An aspartate on a loop of the Enterobacteriaceae tail fiber assembly protein stood out in this binding site. Amid largely hydrophobic contacts, it formed a salt bridge with a lysine of the starting nanobody and a hydrogen bond with a tyrosine. Every structure and binding effect described here was computed, not measured.

The target: MDNKMLTLKNLTRYTPETYISGVIYLRDDEGNDWYESQKLFREDTWKIVYGDDGIICSCAKDVSMLYPVDMSVTEVEALPAGFDADLTWRFDGTSIVKIPQQSV

The starting nanobody: QVQLQESGGGLVQPGGSLRLSCAASGSISNILLKGWYRQTPGNQRELVATILSSGSTNYADSLKGRFTISRENAENTVYLQMNSLKPEDTAIYYCKYIEKISIFWRLPYWGQGTQVTVSS

In silico complex, binder last:
Amino acid sequence: MDNKMLTLKNLTRYTPETYISGVIYLRDDEGNDWYESQKLFREDTWKIVYGDDGIICSCAKDVSMLYPVDMSVTEVEALPAGFDADLTWRFDGTSIVKIPQQSV
Amino acid sequence: QVQLQESGGGLVQPGGSLRLSCAASGSISNILLKGWYRQTPGNQRELVATILSSGSTNYADSLKGRFTISRENAENTVYLQMNSLKPEDTAIYYCKYIEKISIFWRLPYWGQGTQVTVSS
């Protein structure tokens, strides 16, 4: 198993024992804090934010730019050609795949 | 603050039709995605259909041709027209919206669900 690809599942709001008023705090399903976990991501990977259905809602190389409220974050080494966080791509647990679209 | 409310569920005979509606209460703007999901006891929510702000749609393969998603932009409303209903379509149907808060912040909203029962 390749240990270098980090995933945080289902980041939801919580109130830590020590907090700054007005800051949104998140933790994943295992209780890992979002801000503390950011340092565990590699700098050279893309971080994708996706919901339970896998629809990718945002993406950045700098993980600190992301706000994954009620979503998951996974790092990947590369993006498919033509990728954009335009809700037409999903993460299937392994790969980023195109969502079939019918014309407008 | 924002709540999604589904309506239009109920009991229907096989072969029948239902039209589900979902409306947002509260202040919500710049909605990028509206969708419908369904869930049976003991199973994960599954995709039914989505519609993007561009008008592009996506349907679960098994439901294509029987269900149609549509929207009303002025009312922040999404609809699901369900035709040729089968007992297998019995489920709780949930609406979902994704709002753009900023370039990197998308906020999902889920409705409370509406029961659809297709009697044998």
């Amino acid at each position: 198993m390749d240990n270098k690809m980090l995933t945080l599942k289902n980041l939801t709001r919580y109130t830590p024992e020590t907090y700054i008023s007005g800051v949104i705090y998140l933790r994943d399903d295992e209780g890992n804090d979002w801000y503390e976990s950011q340092k565990l991501f590699r700098e050279d990977t893309w971080k994708i934010v996706y919901g339970d259905d896998g629809i990718i809602c945002s993406c950045a190389k700098d993980v600190s730019m992301l706000y994954p409220v009620d979503m998951s974050v996974t790092e990947v080494e590369a993006l498919p050609a033509g990728f954009d966080a335009d809700l037409t791509w999903r993460f299937d647990g392994t790969s980023i795949v195109k969502i079939p679209q019918q014309s407008v | 603050q924002v709540q999604l409310q589904e309506s239009g569920g109920g009991l229907v005979q096989p072969g029948g039709s239902l039209r589900l509606s979902c409306a947002a209460s509260g202040s919500i703007s710049n909605i990028l995605l509206k969708g419908w999901y369904r869930q049976t006891p003991g199973n994960q929510r599954e995709l039914v259909a989505t519609i993007l702000s561009s008008g592009s749609t996506n349907y679960a393969d098994s439901l294509k041709g029987r269900f149609t998603i549509s929207r009303e932009n002025a009312e922040n409303t999404v609809y699901l027209q369900m035709n040729s209903l089968k007992p297998e379509d019995t489920a709780i149907y949930y609406c979902k919206y994704i709002e753009k808060i900023s370039i990197f912040w998308r906020l999902p909203y889920w409705g409370q669900g509406t029961q659809v029962t297709v009697s044998s």

With each chain numbered sequentially rather than by an antibody scheme, that aspartate was the target's Asp53, and its binder partners were Lys96 in CDR3 and Tyr37 in the framework. The starting design served as the first lead.

The first mutant combined Lys96→Pro, Phe104→His and Leu107→His in CDR3, and was predicted to fall far short of the current lead. Lys96 had paired with the target's Asp53, while Phe104 and Leu107 had covered its Met65 and Val69. The mutant could not be placed reliably. Removing a charge pair while making hydrophobic side chains more polar was probably too much.

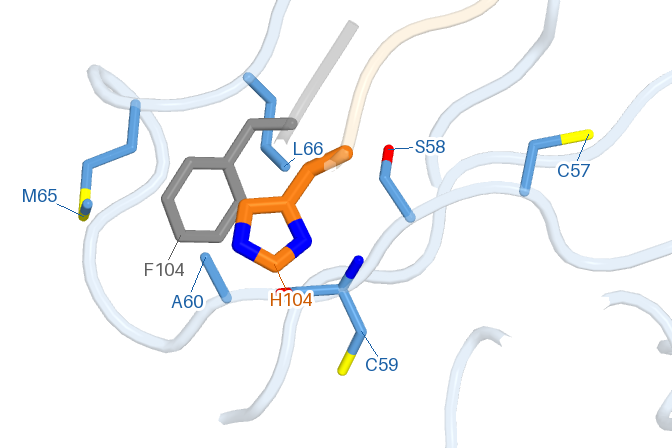
Phe104→His overlaid on the earlier pose near target Ser58 and Met65, with the old side chain gray, the new one orange and target residues blue. Here and below, any dashes link polar atoms that lie close in one sampled model; the text goes by what most predictions agree on, which may be fewer bonds.

Predicted binding after Leu33→Met in CDR1 and Ser54→Thr in CDR2 was on par with the current lead, which stayed. Leu33 had rested on the target's Leu87, whereas methionine only grazed it and Ile55. Position 54 made no lasting contact either way. The binder's Trp105 gained a hydrogen bond to the backbone of target Met65, with no evident net benefit.

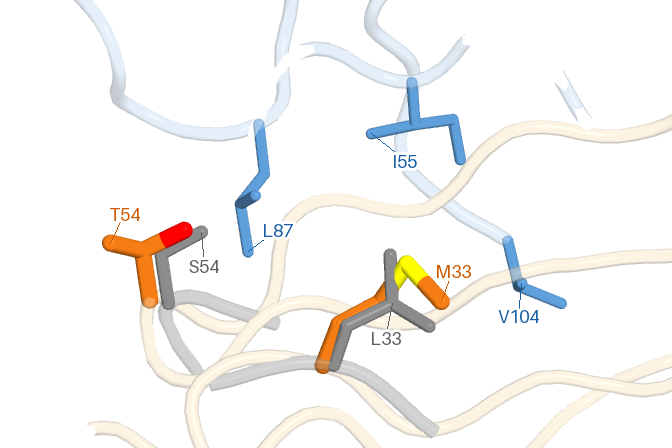
Leu33→Met and Ser54→Thr with target Ile55, Leu87 and Val104.

With Leu52→Ile and Ser54→Tyr in CDR2, the current lead remained by far the better predicted binder. Leu52 had leaned on the target's Leu87, and Ser54 had no steady partner. No dependable pose emerged, so it was unclear whether altered branching or added bulk was responsible.

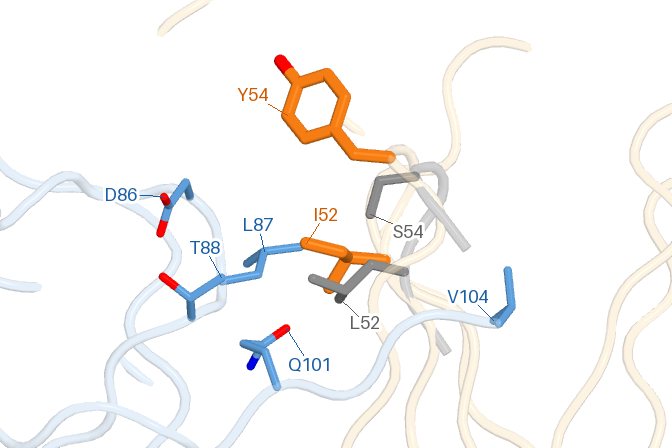
Leu52→Ile and Ser54→Tyr with target Asp86, Leu87, Thr88 and Gln101.

A mutant carrying Ile103→Pro, Phe104→Tyr and Trp105→Ala in CDR3 was predicted to outperform the current lead, and all three substitutions were carried forward. Tyr104 kept the backbone hydrogen bond to the target's Ser58 and the packing against Met65, and also reached Ala60. Ala105 retained target Tyr67 but gave up tryptophan's contacts with Ile24 and Val69, while the binder's Ile101 settled against Tyr67. Position 103 had no steady contact before or after. Proline may have stiffened the loop while alanine made room, but their contributions could not be separated from the tyrosine's.

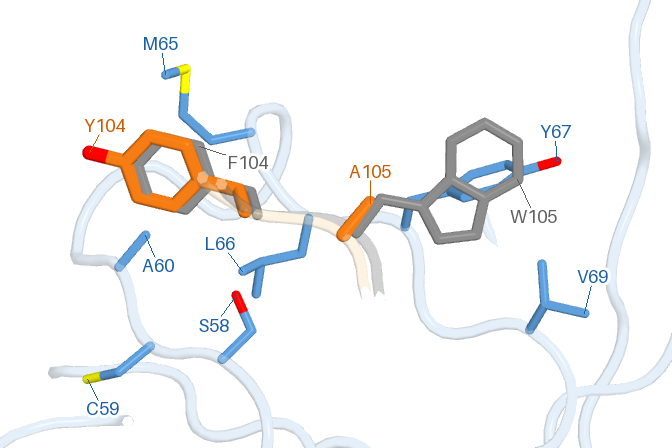
Phe104→Tyr and Trp105→Ala with target Ser58, Ala60, Met65 and Tyr67.

Computed binding after Leu52→Lys, Thr57→Ile and Tyr104→Phe was far worse than the current lead's. The substitutions put a charge where leucine had met the target's Leu87, changed a CDR2 residue whose backbone bonded to target Gln102, and removed the hydroxyl at 104. A charge beside a hydrophobic patch was a plausible culprit, but there was no trustworthy pose to check.

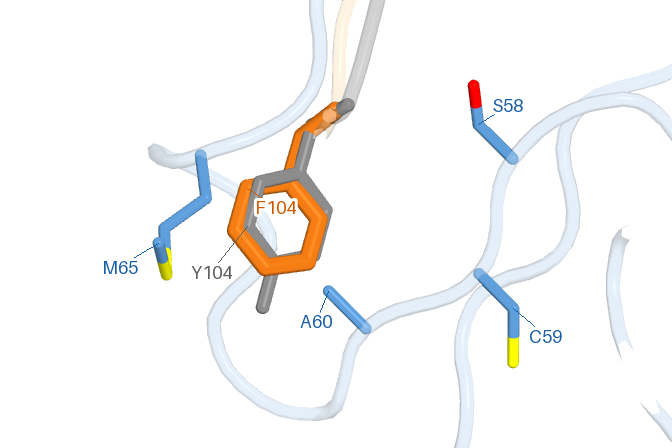
Tyr104→Phe with target Ser58, Ala60 and Met65.

When Thr57→Asp and Leu107→Ile went in, the current lead was predicted to be much the better binder. Asp57 preserved the backbone pairing with target Gln102, and Ile107 kept target Val69 while adding Tyr67. The contacts did not explain the drop.

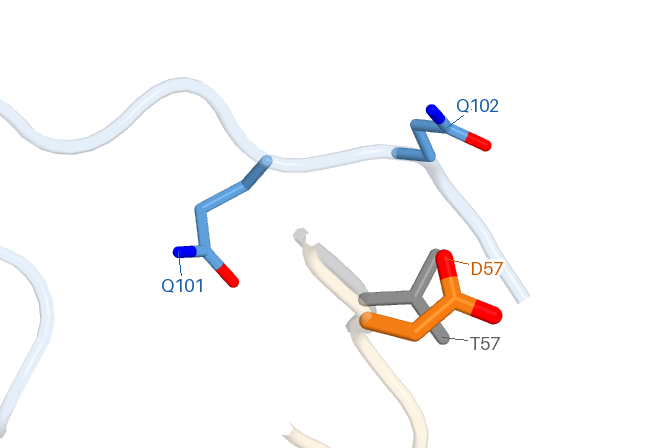
Thr57→Asp with target Gln101 and Gln102.

Leu52→Asp and Thr57→Val were assessed together in CDR2, and the mutant was predicted to underperform the current lead by a wide margin. Its position on the target was uncertain. Aspartate would be a poor replacement for leucine against the target's greasy Leu87, though valine might also have disturbed the backbone pairing with target Gln102.

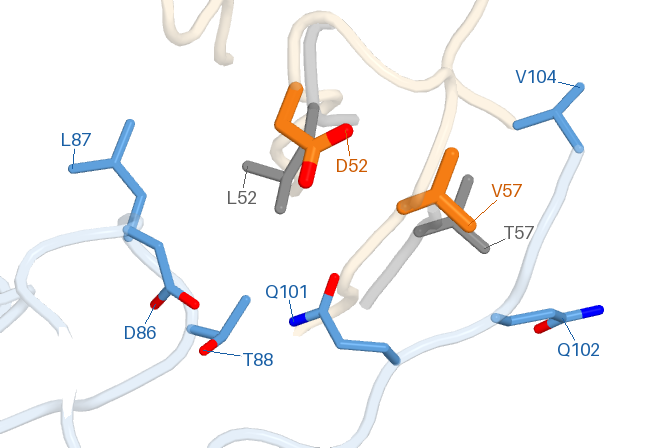
Thr57→Val and Leu52→Asp with target Asp86, Leu87 and Gln102.

Modelled binding after Ser56→Pro, Tyr104→Asn and Pro108→Thr was far below the current lead's. On the target, Ser56 had touched Gln101, Tyr104 had covered Ala60 and Met65, and Pro108 had met Met71. With no reliable pose, the likely explanations included losing the aromatic ring and bending CDR2 with proline.

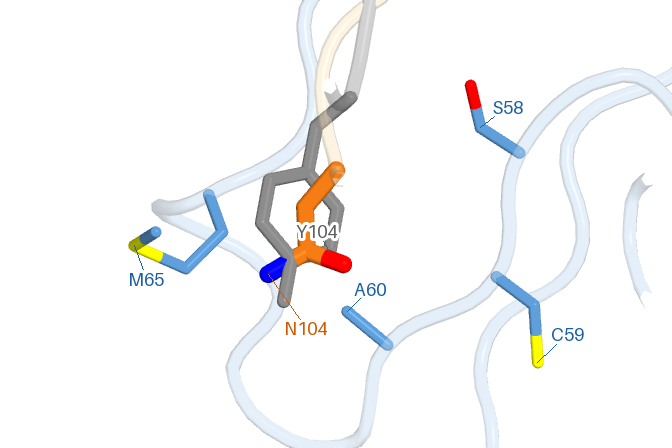
Tyr104→Asn with target Ser58, Ala60 and Met65.

With Leu33→Glu, Thr57→Ser and Tyr59→Leu in place, the current lead stayed far ahead in predicted binding. Leu33 had packed against target Leu87, while Thr57 had bonded to target Gln102 and Tyr59 had brushed it. The new contacts could not be established, although glutamate seemed ill suited to a leucine partner.

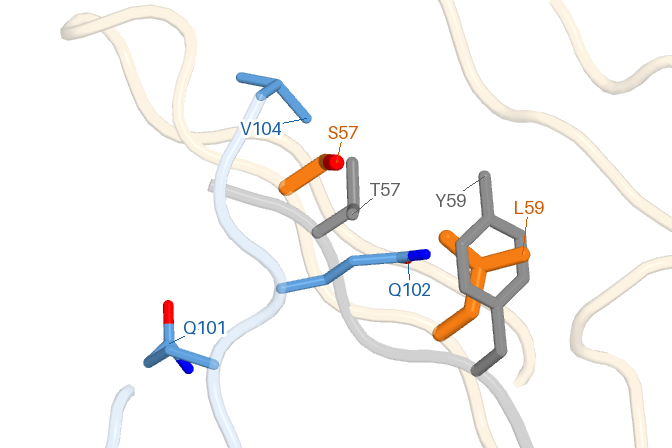
Thr57→Ser and Tyr59→Leu with target Gln101, Gln102 and Val104.

The next mutant paired Ile98→Tyr with Pro108→Tyr in CDR3 and was predicted to outperform the current lead by a wide margin. Both substitutions were carried forward. Ile98 had only skimmed the target's Cys57 and Leu87. Tyr98 packed against both, along with target Asp53, Ile55 and Met71, and hydrogen-bonded to Asp53. Pro108 had touched only target Met71. Tyr108 also spread over Gly51, Asp52 and Asp70, hydrogen-bonding to Asp52 and the Asp70 backbone.

The target's Asp52 additionally gained a salt bridge from the binder's Lys96, plus a hydrogen bond and packing from framework Trp110, while binder Leu52 and Ile101 lost their packing. Tyrosine probably suited this patch because its ring can cover hydrophobic surface while its hydroxyl bonds to nearby acids.

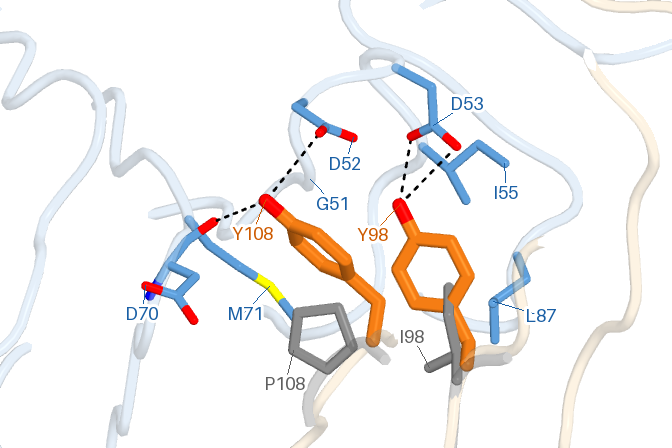
Ile98→Tyr and Pro108→Tyr with target Asp52, Asp53, Ile55, Met71 and Leu87.

Predicted binding after Tyr98→Ile, Tyr104→Phe and Tyr108→Pro was far worse than the current lead's. Ile98 held only target Cys57 and Pro108 only target Met71, and the bonds from binder Lys96 and Trp110 to target Asp52 disappeared. Phe104 kept the tyrosine's contacts, which pointed toward the other two reversions as the cause.

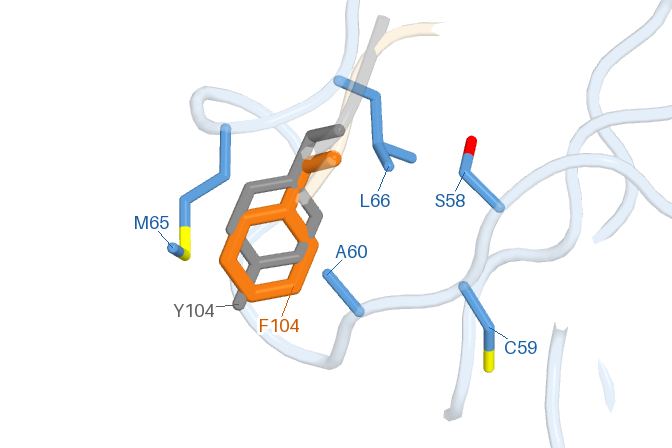
Tyr104→Phe with target Ser58, Ala60, Met65 and Leu66.

Once Leu52→Pro and Tyr104→Glu were introduced, the current lead was expected to bind far better than the mutant, which found no convincing pose. Leu52 had by now been only lightly touching the target, but proline could have distorted CDR2. Glutamate meanwhile put a charge where a ring had covered the target's nonpolar Ala60 and Met65.

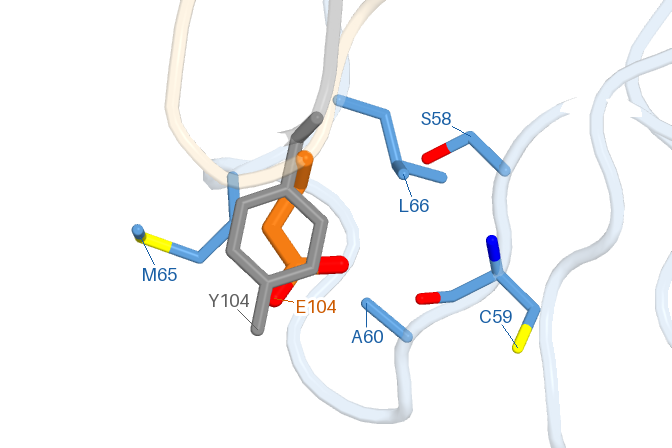
Tyr104→Glu with target Ser58, Ala60 and Met65.

Gly55→Val, Tyr98→Ile and Leu107→Phe were assessed next, and the mutant was predicted to trail the current lead badly. Gly55 had grazed target Gln102 and Val104, Leu107 had sat on target Val69, and Tyr98 had spanned the target from Asp53 to Leu87. Losing that tyrosine was a likely cost, but without a firm pose, crowding at the other positions could not be excluded.

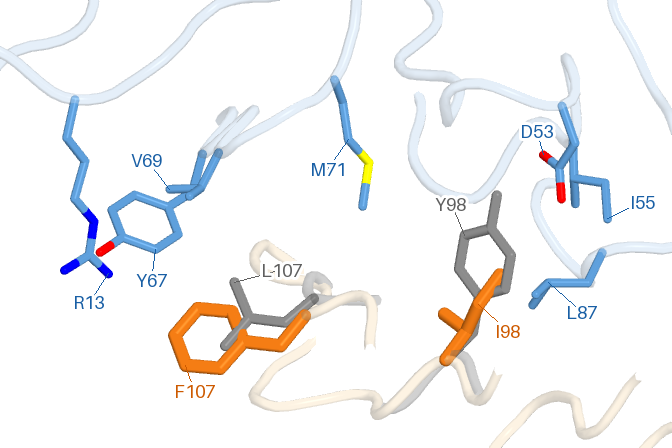
Tyr98→Ile and Leu107→Phe overlaid on the earlier pose, with target Asp53, Val69, Met71 and Leu87.

Computed binding after Thr57→Asn, Arg106→Trp and Leu107→Asp was worse than the current lead's. Asn57 kept the backbone bond to target Gln102. Trp106 preserved arginine's packing and hydrogen bond at target Cys57 and added Leu87. Asp107, however, let go of target Val69, binder Tyr98 slipped off target Cys57 and Met71, and binder Leu32 left Leu87. These losses apparently outweighed new contacts from the binder's Leu33, Asn58 and Tyr104.

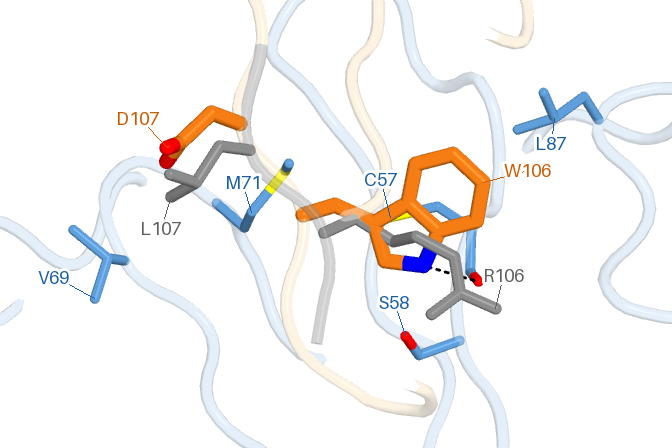
Arg106→Trp and Leu107→Asp with target Cys57, Val69 and Leu87.

With Tyr104→Phe and Tyr108→Pro, the current lead remained much the stronger predicted binder. Phe104 again matched the tyrosine's contacts, but Pro108 kept only target Met71, and the binder's unchanged Tyr98 lost its packing against target Met71 and Leu87. This suggested that Tyr108 both gripped the target and helped seat Tyr98, although an effect of the missing hydroxyl at 104 remained possible.

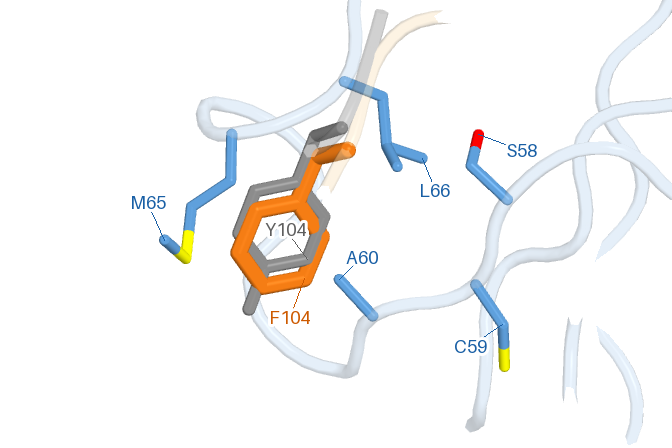
Tyr104→Phe with target Ser58, Cys59, Ala60 and Met65.

A mutant with Tyr59→Trp and Tyr108→Asn was predicted to fall far behind the current lead. Tyr59 had only brushed target Gln102, whereas Tyr108 had made close contact with target Gly51, Asp52, Asp70 and Met71. No reliable pose was found. Asparagine can form hydrogen bonds, but probably lacked the ring's reach and surface.

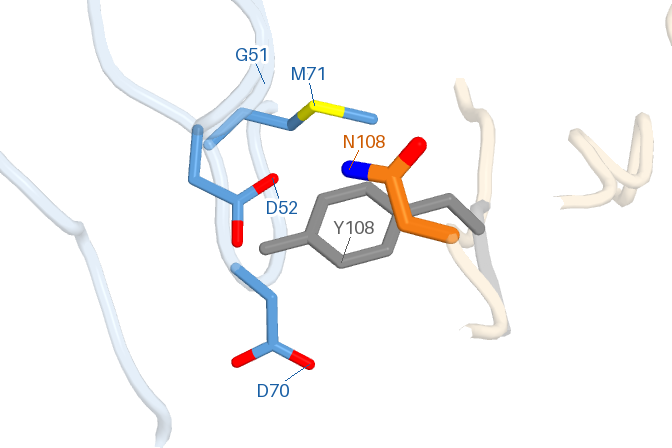
Tyr108→Asn with target Gly51, Asp52, Asp70 and Met71.

The best design overall carried Ile98→Tyr, Ile103→Pro, Phe104→Tyr, Trp105→Ala and Pro108→Tyr. It was predicted to bind far better than the starting nanobody, with a confidently modelled interface.

Its sequence: QVQLQESGGGLVQPGGSLRLSCAASGSISNILLKGWYRQTPGNQRELVATILSSGSTNYADSLKGRFTISRENAENTVYLQMNSLKPEDTAIYYCKYYEKISPYARLYYWGQGTQVTVSS

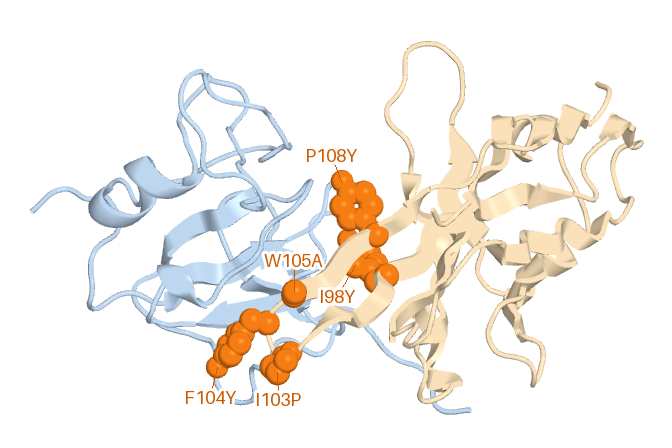
The whole final complex, with the target pale blue, the binder pale orange and side chains that differ from the start as orange spheres.

The predictions favored a binder whose CDR3 served the target's acidic loop and the hydrophobic surface beside it at once. That meant tyrosines at binder positions 98 and 108, with Lys96, Tyr37 and Trp110 completing the network around target Asp52 and Asp53. They also favored an aromatic ring at 104 over target Ala60 and Met65, accompanied by proline at 103 and a small side chain at 105. Binder Leu32 and Leu33 supplied hydrophobic cover for target Leu87, as Leu107 did for target Val69, while binder Thr57 and Arg106 bonded to the target's backbone.

The predictions argued against giving up the rings at binder positions 98, 104 or 108, putting charges at 33, 52, 104 or 107, and adding proline to CDR2. Even mild changes at 52 and 57 appeared only in mutants that fared worse. Because every mutant combined substitutions, these are patterns to guide a design rather than verdicts on single residues.